The target is a BLUF domain-containing protein from an unclassified Methyloligella.

Target sequence: MALFRLAYISTSTINGSPEDHRRELGAILLSARTNNEKAQITGALLATKDRFTQVLEGDRVAVEQTYARIAANPRHKDLTLLLAEEIQKREFPQWSMAYIDPTHTAEQAVAEVAQGLPVAGGASKLRGLLAMMADMVSEEKAPDVKTNAA

Starting binder: SEIEKLNEKLQKAIKNRKEKGALKKAEELLKELRKYAKETKDEQVKNILEGMIYIAETVRYEIKNQ

Folding the sequences together gives this model.
């Protein structure tokens, strides 16, 4: 089976206190990690104040089914698919869903993806963001379990 | 662009899936998506459109089974 990658950007609809945001993000991560392990999907999630950016890697059918389920989630809107490609190698092979704490630089990169629409401009900036996400994940020594996903 | 317009229609279909007429709009969107996916020669664009088709089919299924 060919290995496949999807990546998207969306607008968060999580409202409320910082505690509400942490709780909702934790639920998202727990569900994603559970489902991705079953489907042999790997990936990463970058959640900034206003946006989700996520990459998914795995079997094409499994990735597309997972993407459809994610797109129906009410915790975000305006989901825009920016990358859909066959790949030779996973970028996040050790992670059912790596969570990436946003830095100022990561927030700027996400904003540039959003401003780079239409798809061709956004796709170019998304590849730079994915490289940054991969670097941030590789610099961490342990799986990201620092969220409130427990 | 045409992909941007189709994405806007898809996001509206997701948002409005419980409204009257949602099924008809989802089916019209699917026809439009399938047409452009068959017409494009750009493989990246085609893959993106096929992803949108999968989502729209999921939305249609949910509407039918409410």
């Amino acid at each position: 089976m060919a290995l496949f990658r999807l990546a998207y950007i969306s607008t968060s609809t999580i409202n409320g206190s910082p505690e509400d945001h942490r709780r909702e993000l934790g639920a998202i991560l727990l569900s994603a990690r559970t489902n991705n392990e079953k489907a042999q999907i790997t990936g990463a999630l970058l959640a900034t104040k206003d946006r989700f950016t996520q990459v998914l890697e795995g079997d094409r059918v499994a990735v597309e089914q997972t993407y459809a389920r994610i797109a129906a989630n009410p915790r975000h809107k305006d989901l825009t698919l920016l990358l859909a490609e066959e790949i030779q190698k996973r970028e996040f092979p050790q992670w059912s869903m790596a969570y990436i704490d946003p830095t100022h630089t990561a927030e700027q990169a996400v904003a540039e993806v959003a401003q780079g629409l239409p798809v061709a401009g956004g796709a170019s900036k998304l590849r730079g963001l994915l490289a940054m996400m991969a670097d941030m994940v590789s610099e961490e020594k342990a799986p990201d379990v620092k969220t409130n996903a427990a | 662009s045409e992909i941007e317009k189709l994405n806007e229609k898809l996001q509206k279909a997701i948002k409005n899936r419980k409204e009257k007429g949602a099924l008809k709009k989802a089916e019209e969107l699917l026809k439009e998506l399938r047409k452009y996916a068959k017409e494009t020669k750009d493989e990246q664009v085609k893959n993106i459109l096929e992803g949108m088709i999968y989502i729209a089919e999921t939305v249609r299924y949910e509407i039918k089974n409410q």

All structures and binding outcomes here are computed predictions, and none comes from an assay.

Q: How does the binder mutant Q11L compare with the starting design?

A: It is predicted to bind more tightly. The starting design has no reliable placement on the target, but the mutant does, with L11 in binder helix 1 resting against target D78 and L79. Trading a polar amide for leucine probably supplies a hydrophobic foothold. Q11L becomes the parent, the best design so far, on which the next mutant is built.

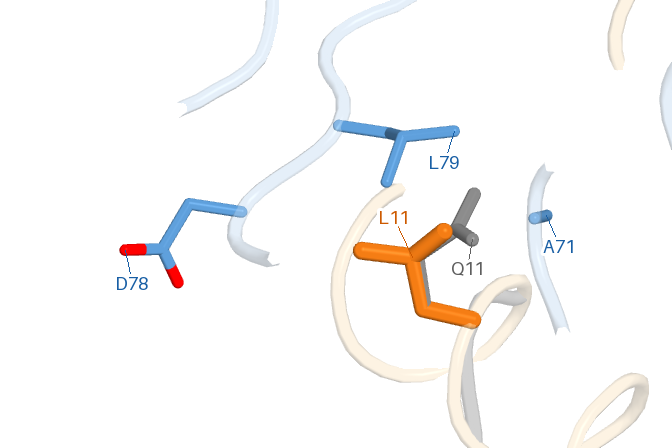
Q11L near target A71, D78 and L79, with the old binder laid onto the new pose; old side chains are gray, new ones orange and target residues blue. Dashes in these pictures mark polar contacts in a single prediction; the text follows the consensus of the predictions, so the two can differ.

Q: Is N47F+Y54P a gain-of-affinity pair?

A: No, predicted affinity falls. In the parent's helix 3, N47 only grazes target A84, while Y54 lies against target F4, R60 and E64. The mutant has no dependable pose. Proline removes the aromatic ring and tends to disrupt a helix, making it the likelier culprit, though the pair is not separated.

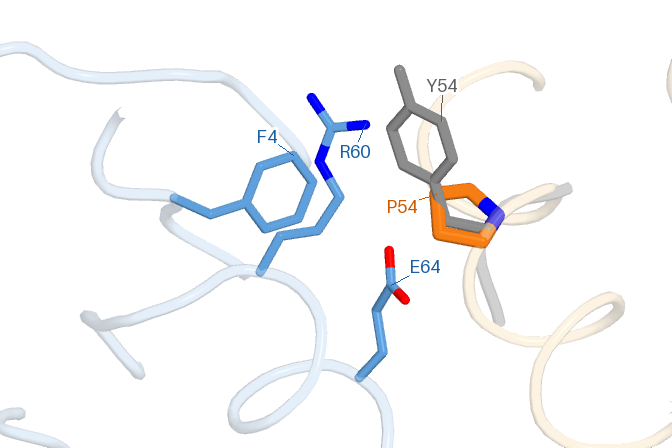
Y54P laid onto the parent's pose, near target F4, R60 and E64.

Q: What does I55M do to binding?

A: It impairs predicted binding. The parent's I55, in helix 3, sits against target Y67, and with methionine the model cannot place the binder with confidence. Both residues are hydrophobic, so isoleucine's compact, branched shape may be what suits this spot.

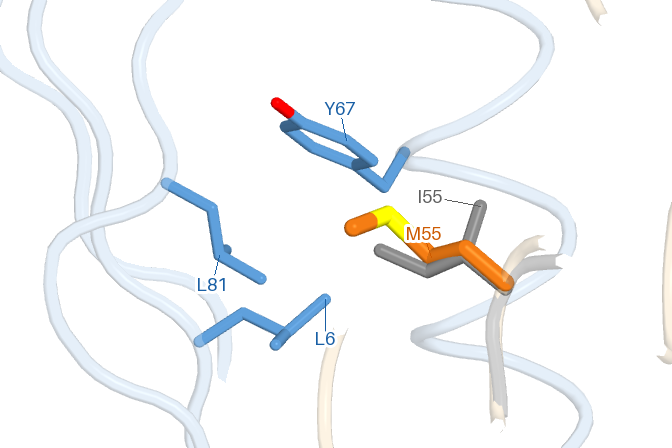
I55M laid onto the parent's pose, near target L6, Y67 and L81.

Q: Is the I14W mutant going to bind the target worse?

A: Yes, far worse in the prediction. Binder I14, in helix 1, meets A68 and A71 on a target helix, and the mutant loses that defined arrangement. Alanines let a neighboring helix come close, which probably leaves too little room for tryptophan.

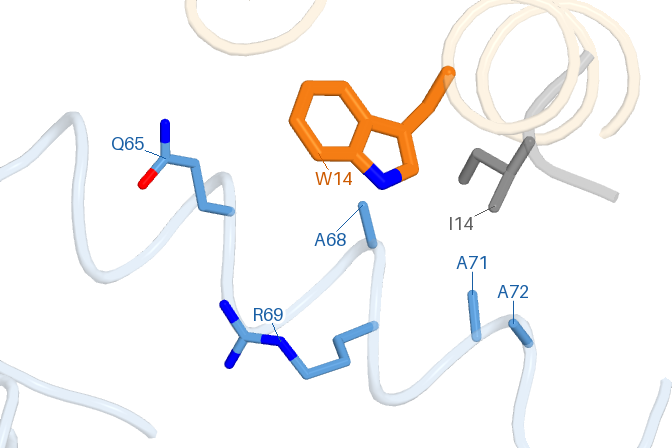
I14W with target Q65, A68, R69, A71 and A72.

Q: Can Q44A+M52L be regarded as beneficial?

A: No, it is predicted to be detrimental. Both sites are in binder helix 3, where Q44 leans on target A123 and M52 brushes target L81. The mutant's placement is uncertain. Shortening residue 44 could remove a useful contact, but either substitution might be responsible.

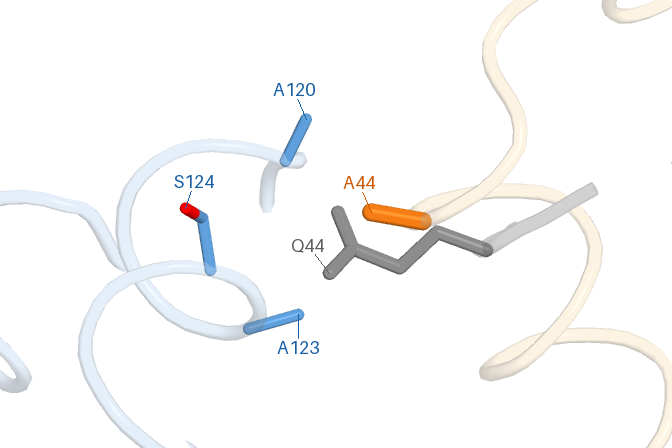
Q44A with target A120, A123 and S124.

Q: How does K15V+T58S bind compared with the parent?

A: It is expected to bind more weakly. The parent's K15, in helix 1, just reaches target A71, and its T58, in helix 3, hydrogen-bonds to target E64 and touches target Q65. No clear pose survives. Valine has less reach than lysine and serine lacks threonine's methyl, and either loss could matter.

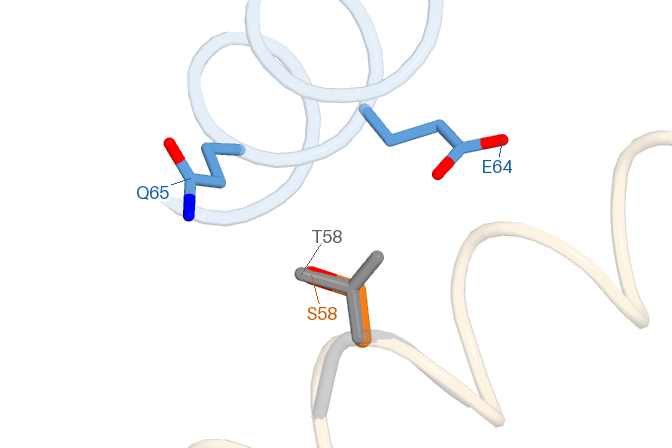
T58S laid onto the parent's pose, near target E64 and Q65.

Q: Is V45A a gain-of-affinity substitution?

A: Yes, predicted affinity improves. This helix 3 position stays peripheral, exchanging a light touch on target A120 for one on target V119, and binder Q44 now also meets V119. Such small changes hardly explain the gain, though alanine's smaller size and greater preference for helices may help. V45A joins the parent.

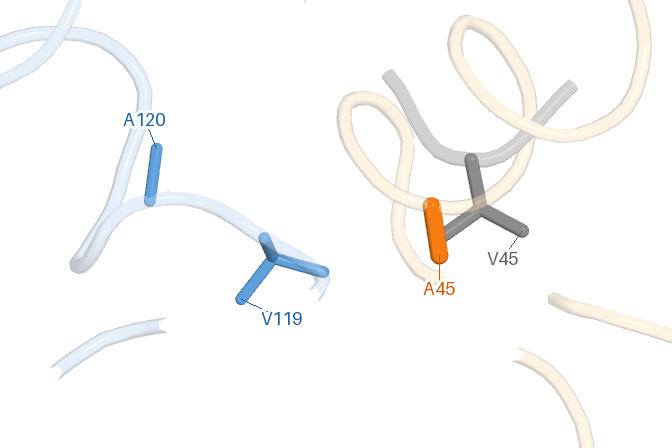
V45A with target V119 and A120.

Q: What does N7Q+K15R do to binding?

A: It impairs modelled binding. In binder helix 1, N7 hydrogen-bonds to the backbone of target L79. The longer Q7 bonds to the backbone of target L81 instead and lies along target T80 and L81. Binder R15 adds hydrogen bonds to the backbone of target A71 and H76, where lysine had no lasting contact.

Other contacts shift too: binder I3 moves from target P118 to V119, while binder Q44 and T58 leave target V119 and E64, respectively. Glutamine may nudge the binder out of register, offsetting the new bonds.

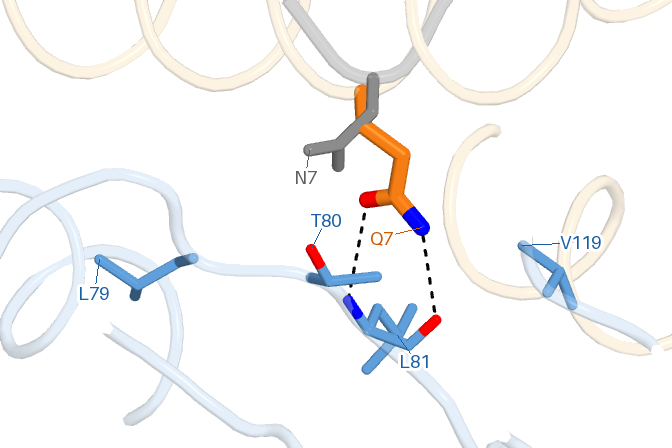
N7Q with target L79, T80, L81 and V119.

Q: Is the M52F mutant going to bind worse?

A: Yes, it is predicted to be much worse. Binder M52 makes only glancing contact with target L81, yet phenylalanine leaves the complex without a trustworthy pose. A rigid ring may crowd the interface or disturb the binder's own core.

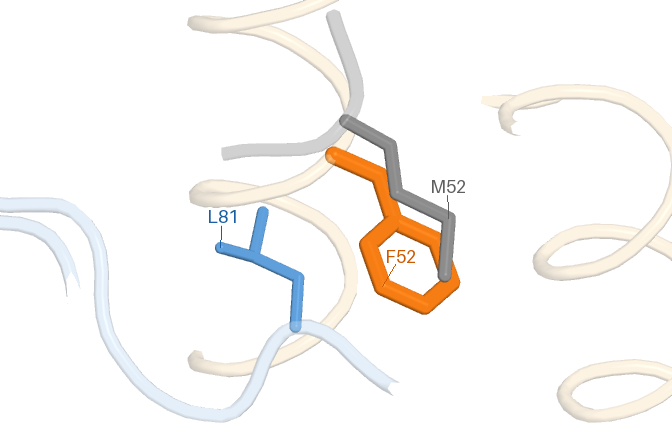
M52F beside target L81.

Q: Can M52L+Y54R be regarded as beneficial?

A: No, it is about neutral in the prediction. Binder L52 sits more fully against target L81 than methionine does. Binder R54 keeps tyrosine's contacts with target F4 and R60 and adds a hydrogen bond to the backbone of target A84, but brings its positive charge close to that of R60. Binder I55 gains target L6 and L81 while losing E64. Gains and costs may cancel, and the parent stays.

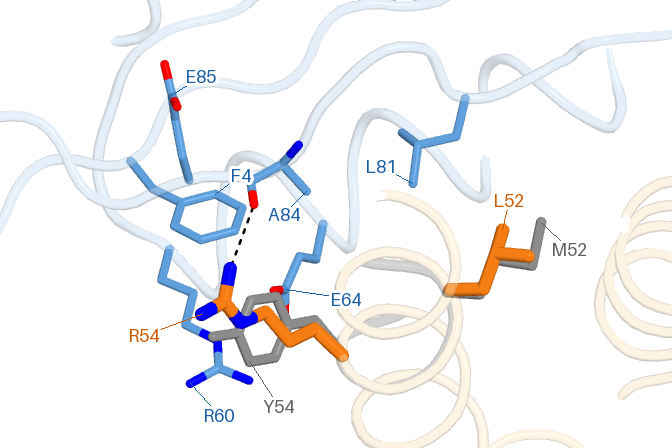
M52L+Y54R with target F4, R60, E64, L81, A84 and E85.

Q: How does M52I+I55K bind compared with the parent?

A: It is predicted to bind far more weakly. In the parent, M52 skims target L81 and I55 rests on target E64 and Y67; the mutant cannot be placed reliably. Lysine might seem a partner for E64, but it puts charge where a hydrophobic side chain fits. Isoleucine's branching near the backbone could also trouble position 52.

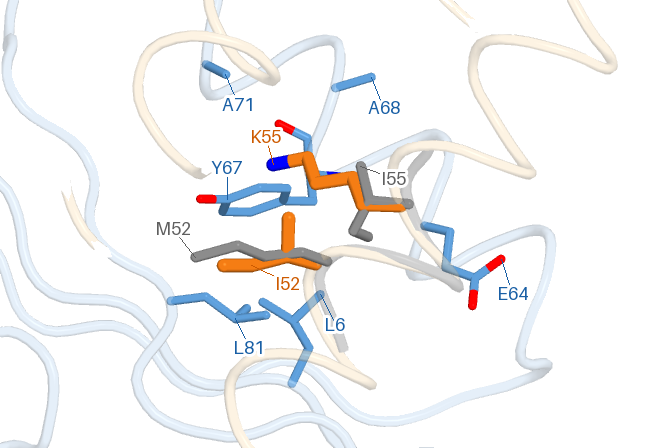
M52I+I55K laid onto the parent's pose, near target L6, E64, Y67, A68, A71 and L81.

Q: Is G51A+Y54R a gain-of-affinity pair?

A: Yes, predicted affinity improves greatly. In binder helix 3, G51 lightly touches target L81 and A84, and alanine extends that light contact to target L6 and E64. Binder R54 gives up tyrosine's contact with target F4 and forms a salt bridge with target E64, although it remains near the positive R60. Binder I48 gains target L81 and L83, and binder I14 gains target A72, while binder I3 and Q44 lose contacts.

Y54R formed no such bridge when paired with M52L. Alanine may steady the helix and seat it so that arginine can reach E64, but G51A is not tested alone. Both are carried forward.

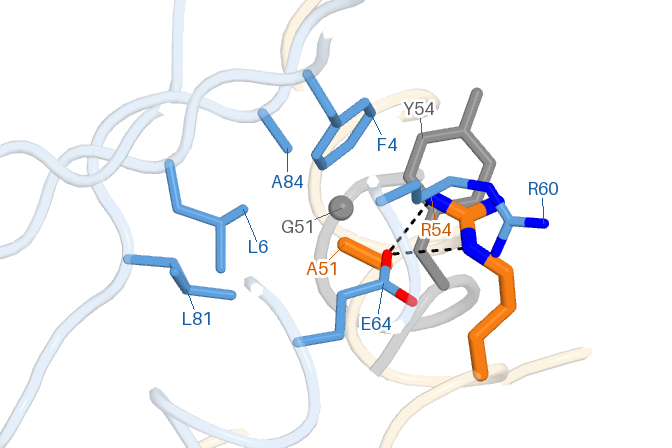
G51A+Y54R with target F4, L6, R60, E64, L81 and A84.

Q: What does I14V do to binding?

A: It weakens predicted binding. Binder I14 spans target A68, A71 and A72, whereas valine, one carbon smaller, loses A68. Taken with I14W, this suggests a site with a narrow size preference that isoleucine meets.

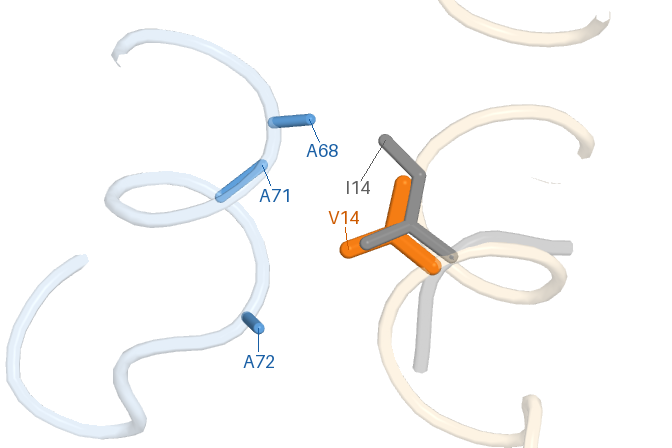
I14V with target A68, A71 and A72.

Q: Is the L10F+K15R mutant going to bind worse?

A: No, it is predicted to bind better. In binder helix 1, L10 has no persistent target contact, but F10 reaches the aromatic target Y67. Where lysine only brushed target A71 and H76, R15 hydrogen-bonds to their backbone and lies against target A72. Binder I3 regains target P118, while binder L11 and I55 let go of target D78 and Y67, respectively.

Arginine's guanidinium is well suited to backbone carbonyls, yet the same bonds appeared in the weaker N7Q+K15R, so they do not guarantee a gain. Both substitutions enter the parent and share the credit.

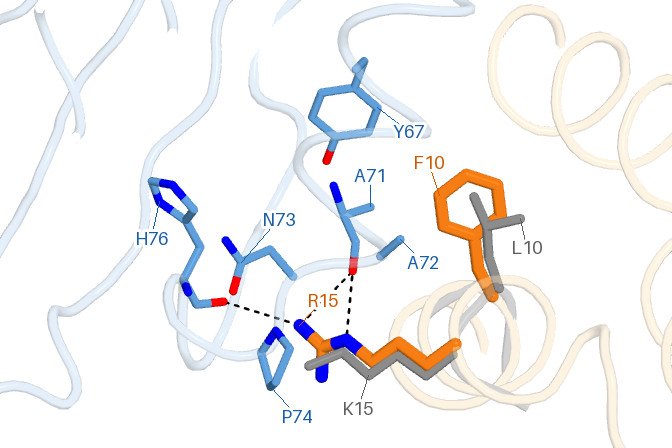
L10F+K15R with target Y67, A71, A72, N73, P74 and H76.

Q: Can A51T+T58G be regarded as beneficial?

A: No, it makes little difference to computed binding. Binder T51 presses more closely than alanine on target E64, L81 and A84, and binder I55 recovers target Y67. Binder position 58 has no regular target contact as either threonine or glycine. Both new residues are poorer helix formers, which may offset the closer fit. The parent is kept.

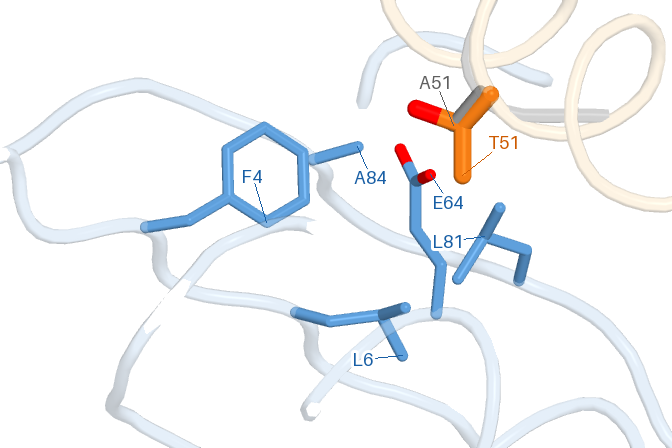
A51T with target F4, L6, E64, L81 and A84.

Q: How does E4D+R54Y bind compared with the parent?

A: It is expected to bind much more weakly. In binder helix 1, E4 just reaches target L117 and P118, and the shorter aspartate loses both. Tyrosine at binder position 54 still touches target E64, but the salt bridge and the contact with target R60 are gone. Binder L11 regains target D78. The lost bridge is the likeliest cause, although E4D may contribute.

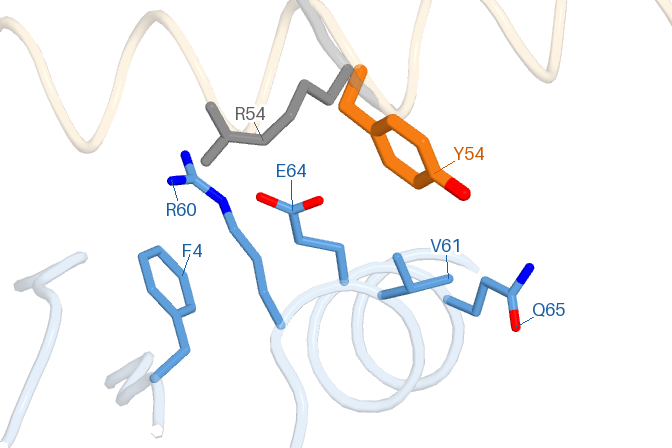
R54Y with target F4, R60, V61, E64 and Q65.

Q: Is E4Q+I48F a gain-of-affinity pair?

A: No, predicted affinity drops sharply. Binder Q4 settles on target P118, which glutamate only grazed. In binder helix 3, I48 covers L81, L82 and L83 of a target strand; phenylalanine keeps L81 but trades the others for target T80 and V119. Despite some new contacts elsewhere, binder I14 loses target A72 and binder R54 loses its close packing with target E64. The larger ring may unseat the helix, though it is not tested apart from E4Q.

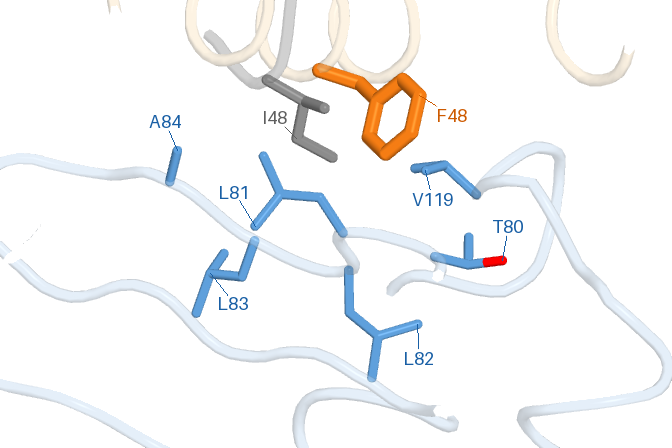
I48F with target T80, L81, L82, L83, A84 and V119.

The best design overall is L10F+Q11L+K15R+V45A+G51A+Y54R. It has a confidently modelled interface and is predicted to bind far better than the starting design.

Final binder: SEIEKLNEKFLKAIRNRKEKGALKKAEELLKELRKYAKETKDEQAKNILEAMIRIAETVRYEIKNQ

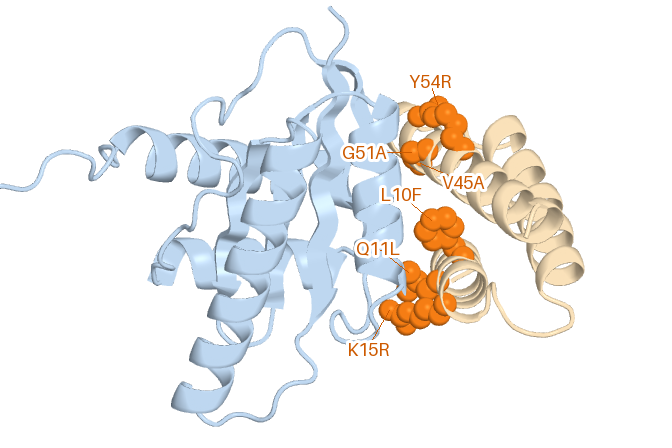
The final complex, with the target pale blue, the binder pale orange and side chains that differ from the start as orange spheres.

For this target, the predictions favor closely sized hydrophobic side chains on binder helices 1 and 3. Binder L11 covers target L79, F10 meets target Y67, I14 fits against target A71 and A72, and I48 lies along the target's leucine strand, L81 to L83. Binder I3 adds a contact with target P118, and I55 rests against target E64.

The favored polar residues have specific partners: binder N7 bonds to the backbone of target L79, R15 to that of target A71 and H76, and R54 forms a salt bridge with target E64 despite the nearby R60. Small residues suit binder positions 45 and 51, with alanine at both in the best design.

The predictions argue against tryptophan or valine at binder position 14, phenylalanine at 52 and methionine at 55. On the less certain evidence of paired substitutions, they also discourage glutamine at 7, phenylalanine at 48, lysine at 55, and either proline at 54 or a return to tyrosine once the salt bridge has formed.